# Point mutations in a nanobody against a family 25 carbohydrate-binding module protein

The target was a Bacillota protein containing a family 25 carbohydrate-binding module, and the sequence used may cover only one domain. The binder was a 116-residue nanobody (VHH).

Target sequence: MHYETHEVPVKVKPMPITYGERVTVLYNGILGQNPGEEVYVHTGYGRNDNWRMVKDIKMEKTRSGWEASFTVTDDSRLNMCFKDNHNRWDNNYGKNWSFEVHNGELGI

Starting nanobody: QLQLVESGGGLVQAGGSMRLSCAASGSISYYNMGWHRQAPGKQRELVAAISSGYTFYDDSVKGRFTISRDNTKNTVYLQMNSLKVEDTAVYYCARDELTPDGKLYWGQGTQVTVSS

Predicted starting complex, target first:
Amino acid sequence: MHYETHEVPVKVKPMPITYGERVTVLYNGILGQNPGEEVYVHTGYGRNDNWRMVKDIKMEKTRSGWEASFTVTDDSRLNMCFKDNHNRWDNNYGKNWSFEVHNGELGI
Amino acid sequence: QLQLVESGGGLVQAGGSMRLSCAASGSISYYNMGWHRQAPGKQRELVAAISSGYTFYDDSVKGRFTISRDNTKNTVYLQMNSLKVEDTAVYYCARDELTPDGKLYWGQGTQVTVSS
């Protein structure tokens, strides 16, 4: 998927993502545009069609968008989508967002 | 009941241009919108999508197709340039219903035929 002239809706820092390290997710998608909304990142690990260790992490509204930070606790792919407190889900047209996790010094 | 009505399809020569429109009977302001296509004997595939401030394109159409929206008119557009015979398909507008399972609400479709 290629983004032209527009901001990407999901950023993860730092890249590359390394097992055992903290990441920050920045979300600027369709959710969370009304006052008083709550946004959560819905994370899981492994195959994008079969997530393990599924977790909801409450995001904080910042000047840059919605942010959450957490430690990457598995060395397979990190998968995510987003939900709000009104049971609306932003899951990238069902494709979700899926990132490689690098096993740095641990698995060598 | 939401209705999505596509228009602007038809016959066009390869290398030509065509603009599709999708008129919604309800709001599109807080929804992801997309164009999909289905060629004969093939699966329906996402062509382009637009959200609150960003767009997505399939690799096969990058640089040739442009999705846009006018939320005040509840309308989504697909500008198709440099058309190829392989772009021949029924084009469907869809609204992402923001459900956990990624349900889409579909339009009826409009035929695009690109002749060589």
């Amino acid at each position: 998927m290629h983004y032209e002239t527009h901001e990407v809706p999901v950023k993860v820092k730092p890249m590359p993502i390394t097992y055992g390290e903290r990441v920050t997710v920045l979300y600027n998608g369709i959710l969370g545009q009304n006052p008083g909304e709550e946004v959560y990142v819905h994370t899981g690990y492994g195959r994008n069609d079969n997530w393990r260790m599924v977790k909801d992490i409450k995001m904080e509204k910042t000047r840059s968008g919605w942010e959450a930070s957490f430690t990457v606790t598995d060395d397979s792919r990190l998968n995510m989508c987003f939900k709000d407190n009104h049971n609306r889900w932003d899951n990238n047209y069902g494709k979700n967002w899926s990132f490689e996790v690098h096993n740095g010094e641990l698995g060598i | 009941q939401l209705q999505l009505v596509e228009s602007g399809g038809g016959l066009v020569q390869a290398g030509g241009s065509m603009r599709l429109s999708c008129a919604a009977s309800g709001s599109i302001s807080y929804y992801n919108m997309g164009w999909h296509r289905q060629a004969p004997g093939k699966q329906r595939e996402l062509v382009a999508a637009i959200s609150s401030g960003y767009t997505f394109y399939d690799d096969s159409v990058k640089g040739r197709f442009t999705i846009s929206r006018d939320n005040t008119k509840n309308t989504v557009y697909l500008q198709m340039n440099s058309l190829k015979v392989e772009d021949t398909a029924v084009y469907y507008c869809a609204r992402d219903e923001l459900t956990p399972d990624g349900k889409l609400y579909w339009g009826q479709g409009t035929q695009v035929t690109v002749s060589s």

Residues are numbered sequentially along each chain, without an antibody numbering scheme. The starting site comprised the target's strand residues Arg88, Trp89 and Asp90 and its loop residues Pro9, Ile30, Gln33, Asn91 and Tyr93. All three of the nanobody's binding loops (CDR1, CDR2 and CDR3) reached this surface.

All structures and outcomes here are model predictions, not experimental results. Each mutant was made from the running best, initially the starting nanobody, and compared with it.

## Phenylalanine in place of Asp96

Asp96, in the binder's CDR3, packed against target Tyr93. With phenylalanine there, predicted engagement with the target faded sharply, and the mutation was dropped. No reliable binding pose emerged. The ring may have been too bulky, or the aspartate's carboxylate may have been needed.

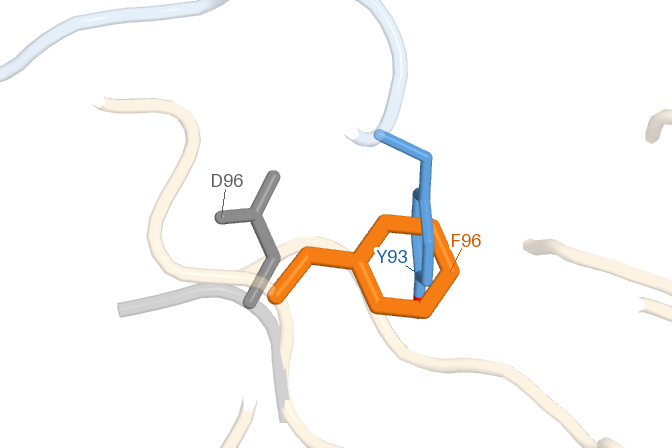
Phenylalanine in place of Asp96, laid onto the earlier design's pose, with the old side chain gray, the new one orange and target Tyr93 blue. Throughout, dashed lines are the polar contacts of just the one model drawn; only those that persist from model to model count as bonds in the text.

## Glycine in place of Ser52

Ser52 in CDR2 rested on target Ile30 and hydrogen-bonded to target Gln33. For the glycine mutant, binding was expected to be on par with the running best's, so serine stayed. Glycine only grazed those residues, while binder Tyr30 gained contact with target Asn34. The serine's hydrogen bond appeared dispensable.

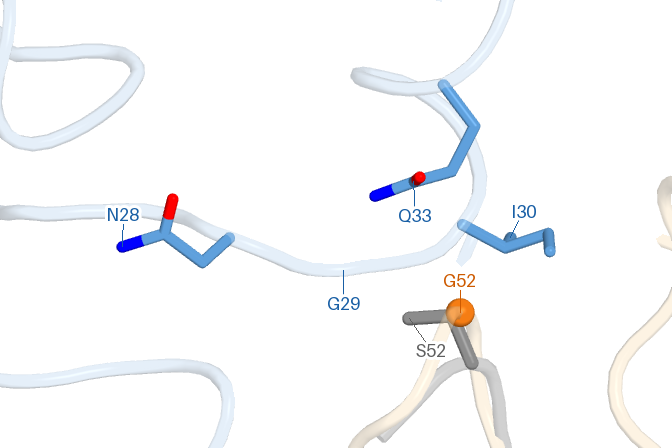
Glycine in place of Ser52, with target Asn28, Gly29, Ile30 and Gln33.

## Leucine in place of Phe56

Phe56 in CDR2 had no persistent target contact. For leucine at this position, predicted binding held steady, and the mutation was not kept. Leucine lay against target Met1, His2 and Tyr3, and binder Thr55 and Tyr57 formed backbone hydrogen bonds with target Glu4 and His2, respectively. Contacts lost at target Asp90 and Tyr93 may have offset these gains.

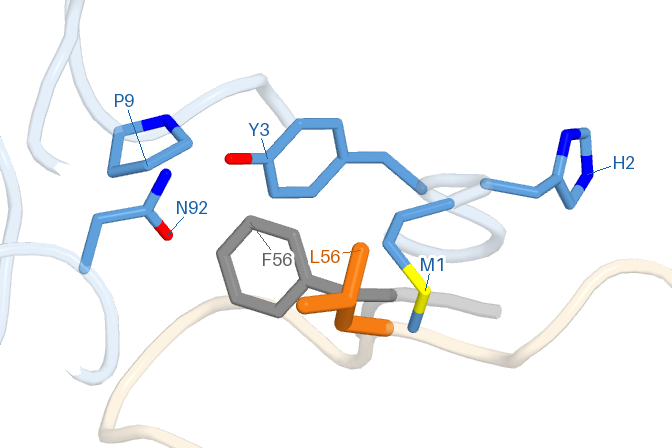
Leucine in place of Phe56, with target Met1, His2, Tyr3, Pro9 and Asn92.

## Methionine in place of Ser51

Ser51 in CDR2 lightly brushed target Ile30. Introduced into this binder, methionine was a predicted improvement for binding, and the mutant became the running best.

Methionine made only glancing contact with target Asn92 and Tyr93, but framework His36 gained a hydrogen bond to Tyr93. Binder Asn32 lost its contacts with target Ile30 and Asp90, and binder Met33 its backbone hydrogen bond to Tyr93. The longer, nonpolar side chain may have helped by changing how the nanobody settled around that tyrosine.

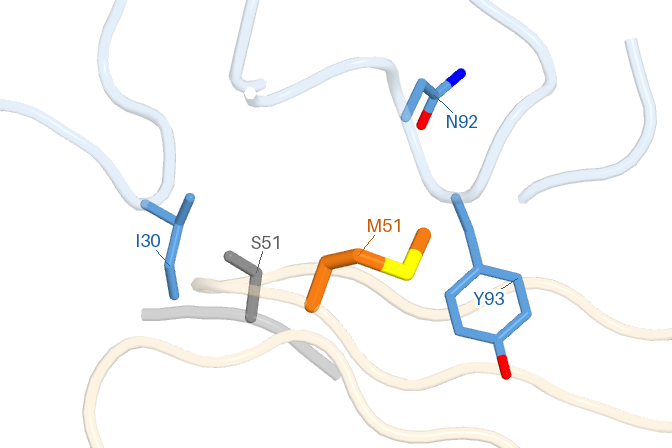
Methionine in place of Ser51, with target Ile30, Asn92 and Tyr93.

## Aspartate in place of Asn32

Asn32 in CDR1 lay against target Tyr93. Once aspartate was introduced, the nanobody was predicted to bind neither more tightly nor more weakly, and asparagine was retained. Aspartate kept the packing and hydrogen-bonded to the Tyr93 backbone, while binder Tyr54 gained a hydrogen bond to target Trp97. Repulsion from nearby target Asp90 may have cancelled the benefit.

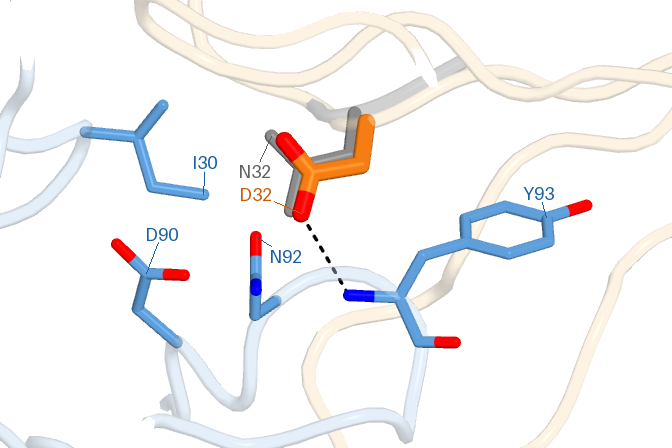
Aspartate in place of Asn32, with target Ile30, Asp90, Asn92 and Tyr93.

## Threonine in place of Asp96

Binder Asp96 still sat against target Tyr93. The threonine mutant's modelled engagement fell steeply, and it was discarded. It could not be placed confidently on the target. Because threonine is small, bulk alone could not explain both this result and phenylalanine's, which suggested a need for aspartate's charge or hydrogen-bonding geometry.

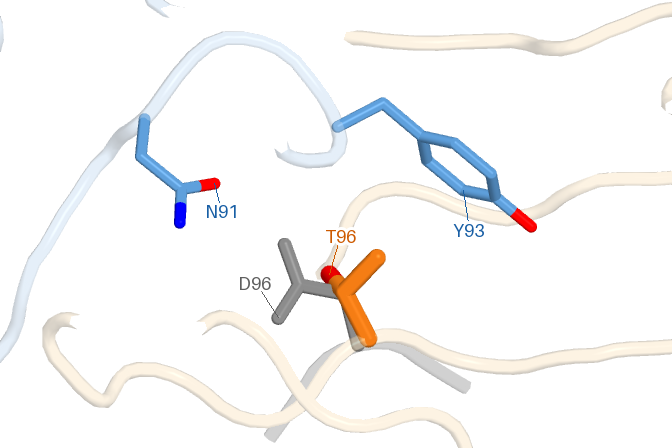
Threonine in place of Asp96, with target Asn91 and Tyr93.

## Asparagine in place of Phe56

In the running best, Phe56 of CDR2 leaned on target Lys95. For the asparagine mutant, expected binding was about the same, and phenylalanine stayed. Asparagine skimmed target Asn92 and Lys95, and binder Ser52 regained its hydrogen bond to target Gln33. As with leucine, losing the aromatic ring seemed to cost little.

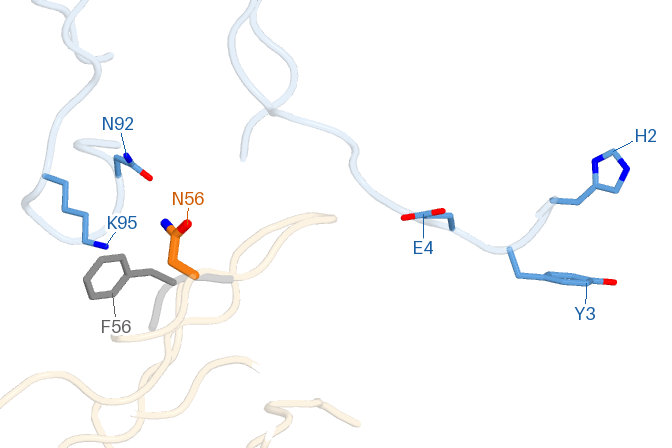
Asparagine in place of Phe56, with target His2, Tyr3, Glu4, Asn92 and Lys95.

## Valine in place of Ser52

Ser52 in CDR2 packed against target Ile30. For valine, computed binding was essentially unchanged, and the running best stood. Valine made the same contact, apparently gaining nothing from its more hydrophobic surface. Together with glycine, it indicated a position tolerant of varied small residues.

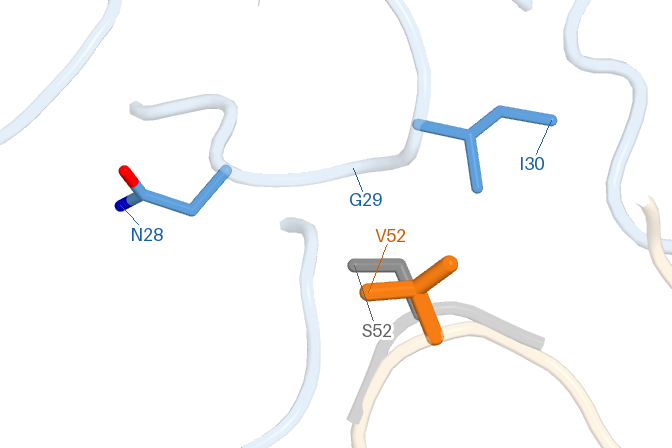
Valine in place of Ser52, with target Asn28, Gly29 and Ile30.

## Tryptophan in place of Met33

Met33 in CDR1 made only marginal contact with target Tyr93. In this binder, tryptophan was predicted to improve binding, and it was carried forward alongside Met51. Its own contact with Tyr93 remained marginal, but binder Tyr54 gained packing against target Asn92. The benefit was probably indirect, with the large side chain perhaps bracing the binding loops.

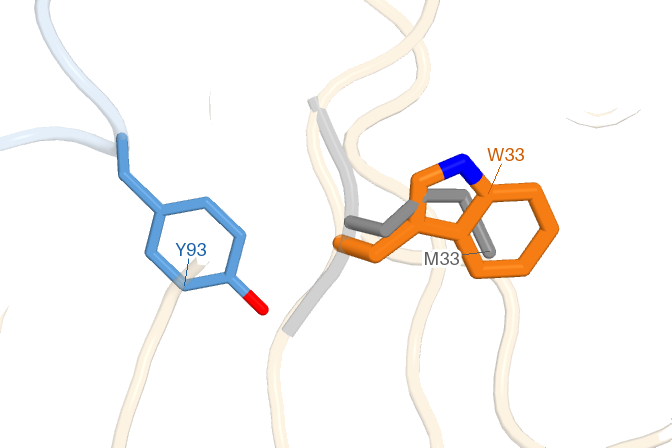
Tryptophan in place of Met33, with target Tyr93.

## Valine in place of Trp33

Binder Trp33 only just reached target Tyr93. Once valine was introduced, the nanobody became a much weaker binder in the prediction, and tryptophan was kept. No dependable pose was found. A short, branched side chain may have failed to give the support that methionine supplied and tryptophan improved.

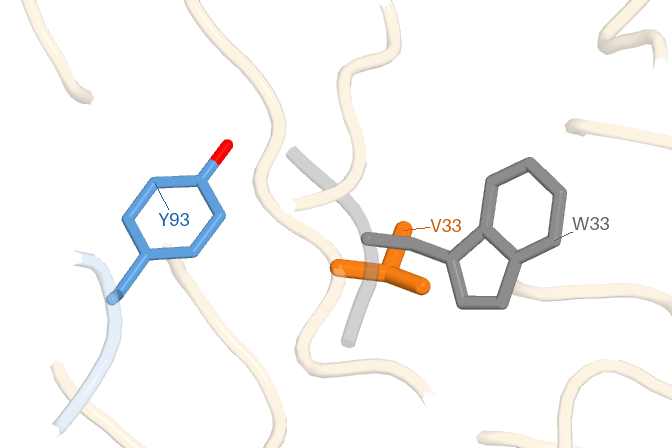
Valine in place of Trp33, with target Tyr93.

## Leucine in place of Gly34

Gly34 in CDR1 hydrogen-bonded through its backbone to target Tyr93. The leucine mutant's predicted engagement faded, and glycine stayed.

Leucine packed against Tyr93, but the pose shifted. Binder His36 lost its hydrogen bond to Tyr93 and binder Tyr54 lost its hold on target Asn92, although CDR3 gained contacts with target Ile30 and Asn91. The added side chain probably took up room that the target tyrosine needed.

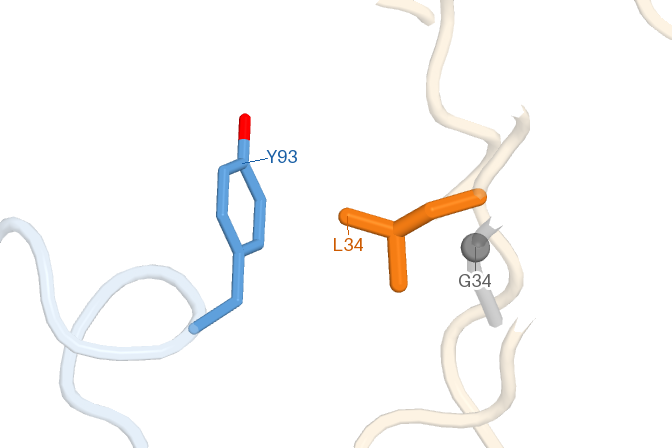
Leucine in place of Gly34, with target Tyr93.

## Glutamate in place of Ala94

Ala94, at the base of CDR3, had only faint contact with target Tyr93. For the glutamate mutant, binding was expected to be far weaker than the running best's, and it was set aside.

Glutamate also scarcely reached Tyr93. Binder Trp33 and Met51 gained contacts with that tyrosine, but the framework lost its His36 hydrogen bond and Leu46 packing there, and binder Tyr54 lost its hydrogen bond to target Asn92. A longer, charged side chain may have been costly to bury so near the ring.

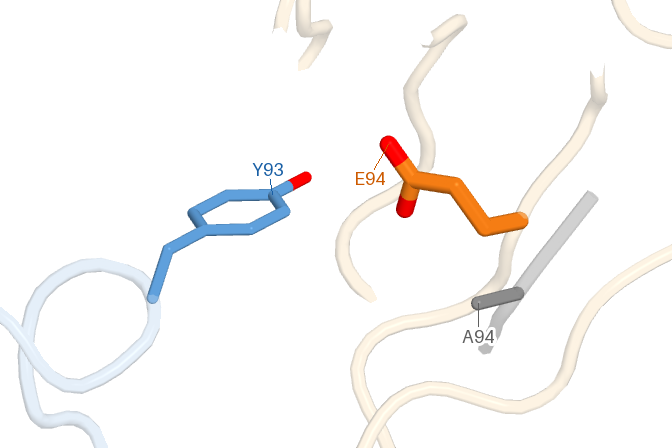
Glutamate in place of Ala94, with target Tyr93.

## Lysine in place of Leu98

Leu98 in CDR3 lay against target Arg88 and shared a backbone-to-backbone hydrogen bond with target Trp89. For lysine, predicted binding was much lower, so leucine remained. The mutant had no well-defined pose. A positive charge beside Arg88 plausibly replaced nonpolar packing with repulsion and disturbed the backbone pairing.

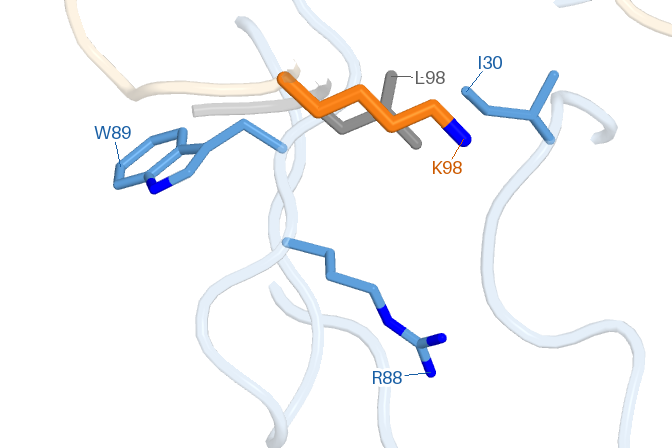
Lysine in place of Leu98, with target Ile30, Arg88 and Trp89.

## Isoleucine in place of Tyr30

Tyr30 in CDR1 rested on target Gln33. Introduced here, isoleucine was a large setback for predicted binding and was not adopted. It no longer packed against Gln33 and only grazed target Ile30 and Arg88. Binder Tyr54 lost its packing on target Asn92, although binder Ser52 and Leu98 gained contacts at target Gly29 and Ile30, respectively. The shorter side chain probably lacked tyrosine's reach and flat face.

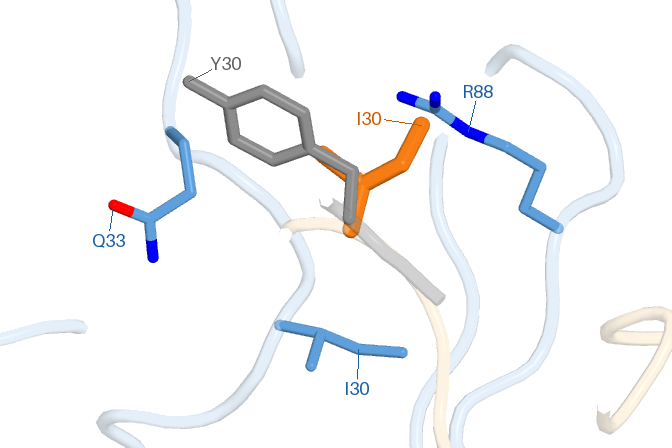
Isoleucine in place of binder Tyr30, with target Ile30, Gln33 and Arg88.

## Tyrosine in place of Asp96

Asp96 in CDR3 continued to flank target Tyr93. Once tyrosine replaced it, the nanobody was modelled as a far weaker binder, and aspartate was retained. As with phenylalanine and threonine, no trustworthy pose resulted. All three removed the carboxylate, which may have organised CDR3, though the target contacts did not establish this.

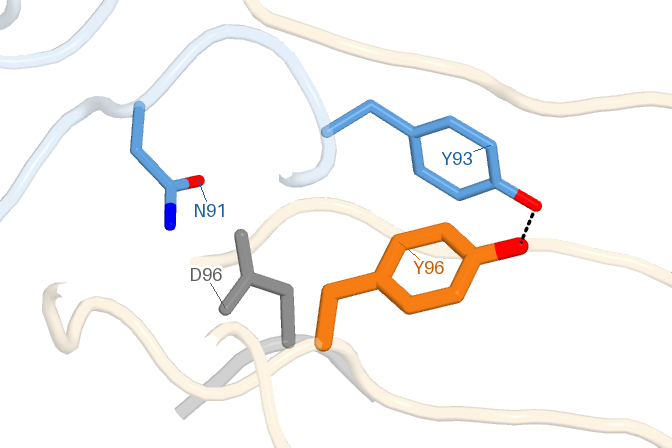
Tyrosine in place of Asp96, with target Asn91 and Tyr93.

## Phenylalanine in place of Tyr54

Tyr54 in CDR2 packed against target Pro9 and Asn92 and hydrogen-bonded to the latter. The phenylalanine mutant's computed engagement declined, and tyrosine stayed. The new ring lay against target Glu7, Val8 and Pro9 and no longer held Asn92. Since only the hydroxyl had been removed, that group probably tied the ring to Asn92.

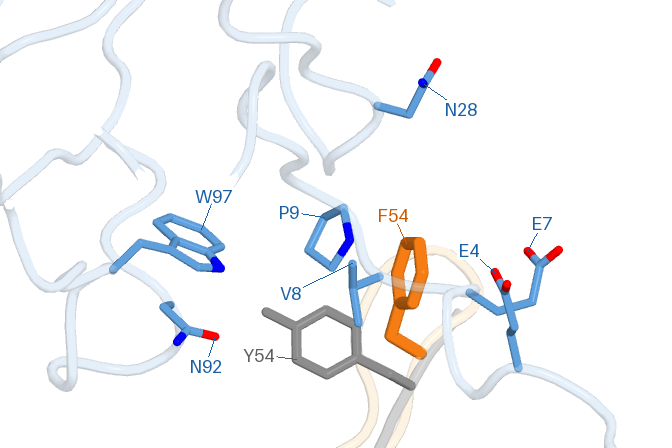
Phenylalanine in place of Tyr54, with target residues including Glu7, Val8, Pro9 and Asn92.

## Tryptophan in place of Ile50

Ile50 in CDR2 had no lasting contact with the target. For the tryptophan mutant, binding was expected to be weaker than the running best's, and it was not kept. Tryptophan made no lasting contact either. Binder Ser52 gained a hydrogen bond to target Gln33, while binder Tyr54 lost its packing on target Asn92. The larger residue may have distorted CDR2 from within.

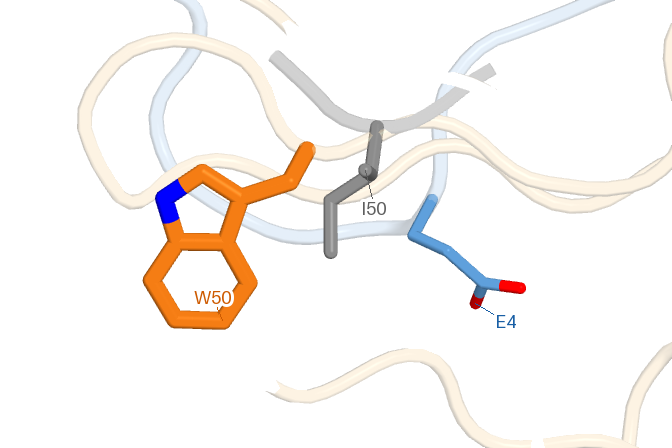
Tryptophan in place of Ile50, with target Glu4.

## The final design and what the target favors

The overall best carried methionine in place of Ser51 and tryptophan in place of Met33. Its predicted binding was far better than the starting nanobody's, and its interface was modelled with moderate confidence.

Final nanobody: QLQLVESGGGLVQAGGSMRLSCAASGSISYYNWGWHRQAPGKQRELVAAIMSGYTFYDDSVKGRFTISRDNTKNTVYLQMNSLKVEDTAVYYCARDELTPDGKLYWGQGTQVTVSS

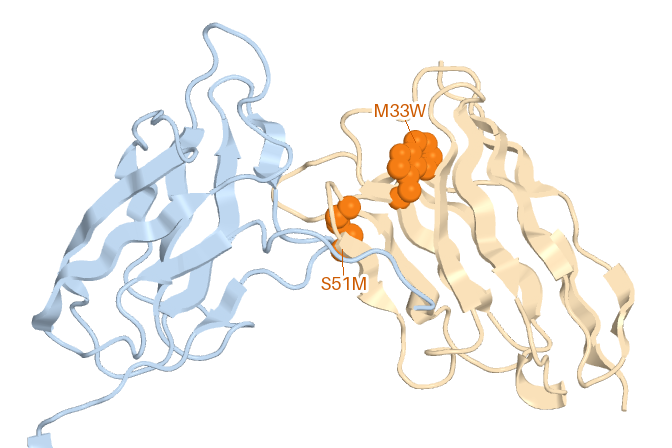
The whole final complex, with the target pale blue, the binder pale orange and the changed side chains, Trp33 and Met51, as orange spheres.

The predictions favored a binder that surrounded target Tyr93, using Asn32, His36, Leu46, Ala49, Asp96 and Leu104 for packing, and His36 and the Gly34 backbone for hydrogen bonds. Beyond that pocket, they favored nonpolar Leu98 against target Arg88 with its backbone paired to target Trp89, on which binder Pro100 also rested. Tyrosine suited binder position 30, for packing on target Gln33, and position 54, for hydrogen bonding to target Asn92. Larger nonpolar side chains at binder positions 33 and 51 helped despite little direct contact, whereas positions 32, 52 and 56 tolerated the replacements tried.

The predictions disfavored replacing binder Asp96, crowding the pocket with leucine at 34 or glutamate at 94, and placing a positive charge at 98. They also argued against valine at 33, tryptophan at 50, and giving up either the ring of Tyr30 or the hydroxyl of Tyr54.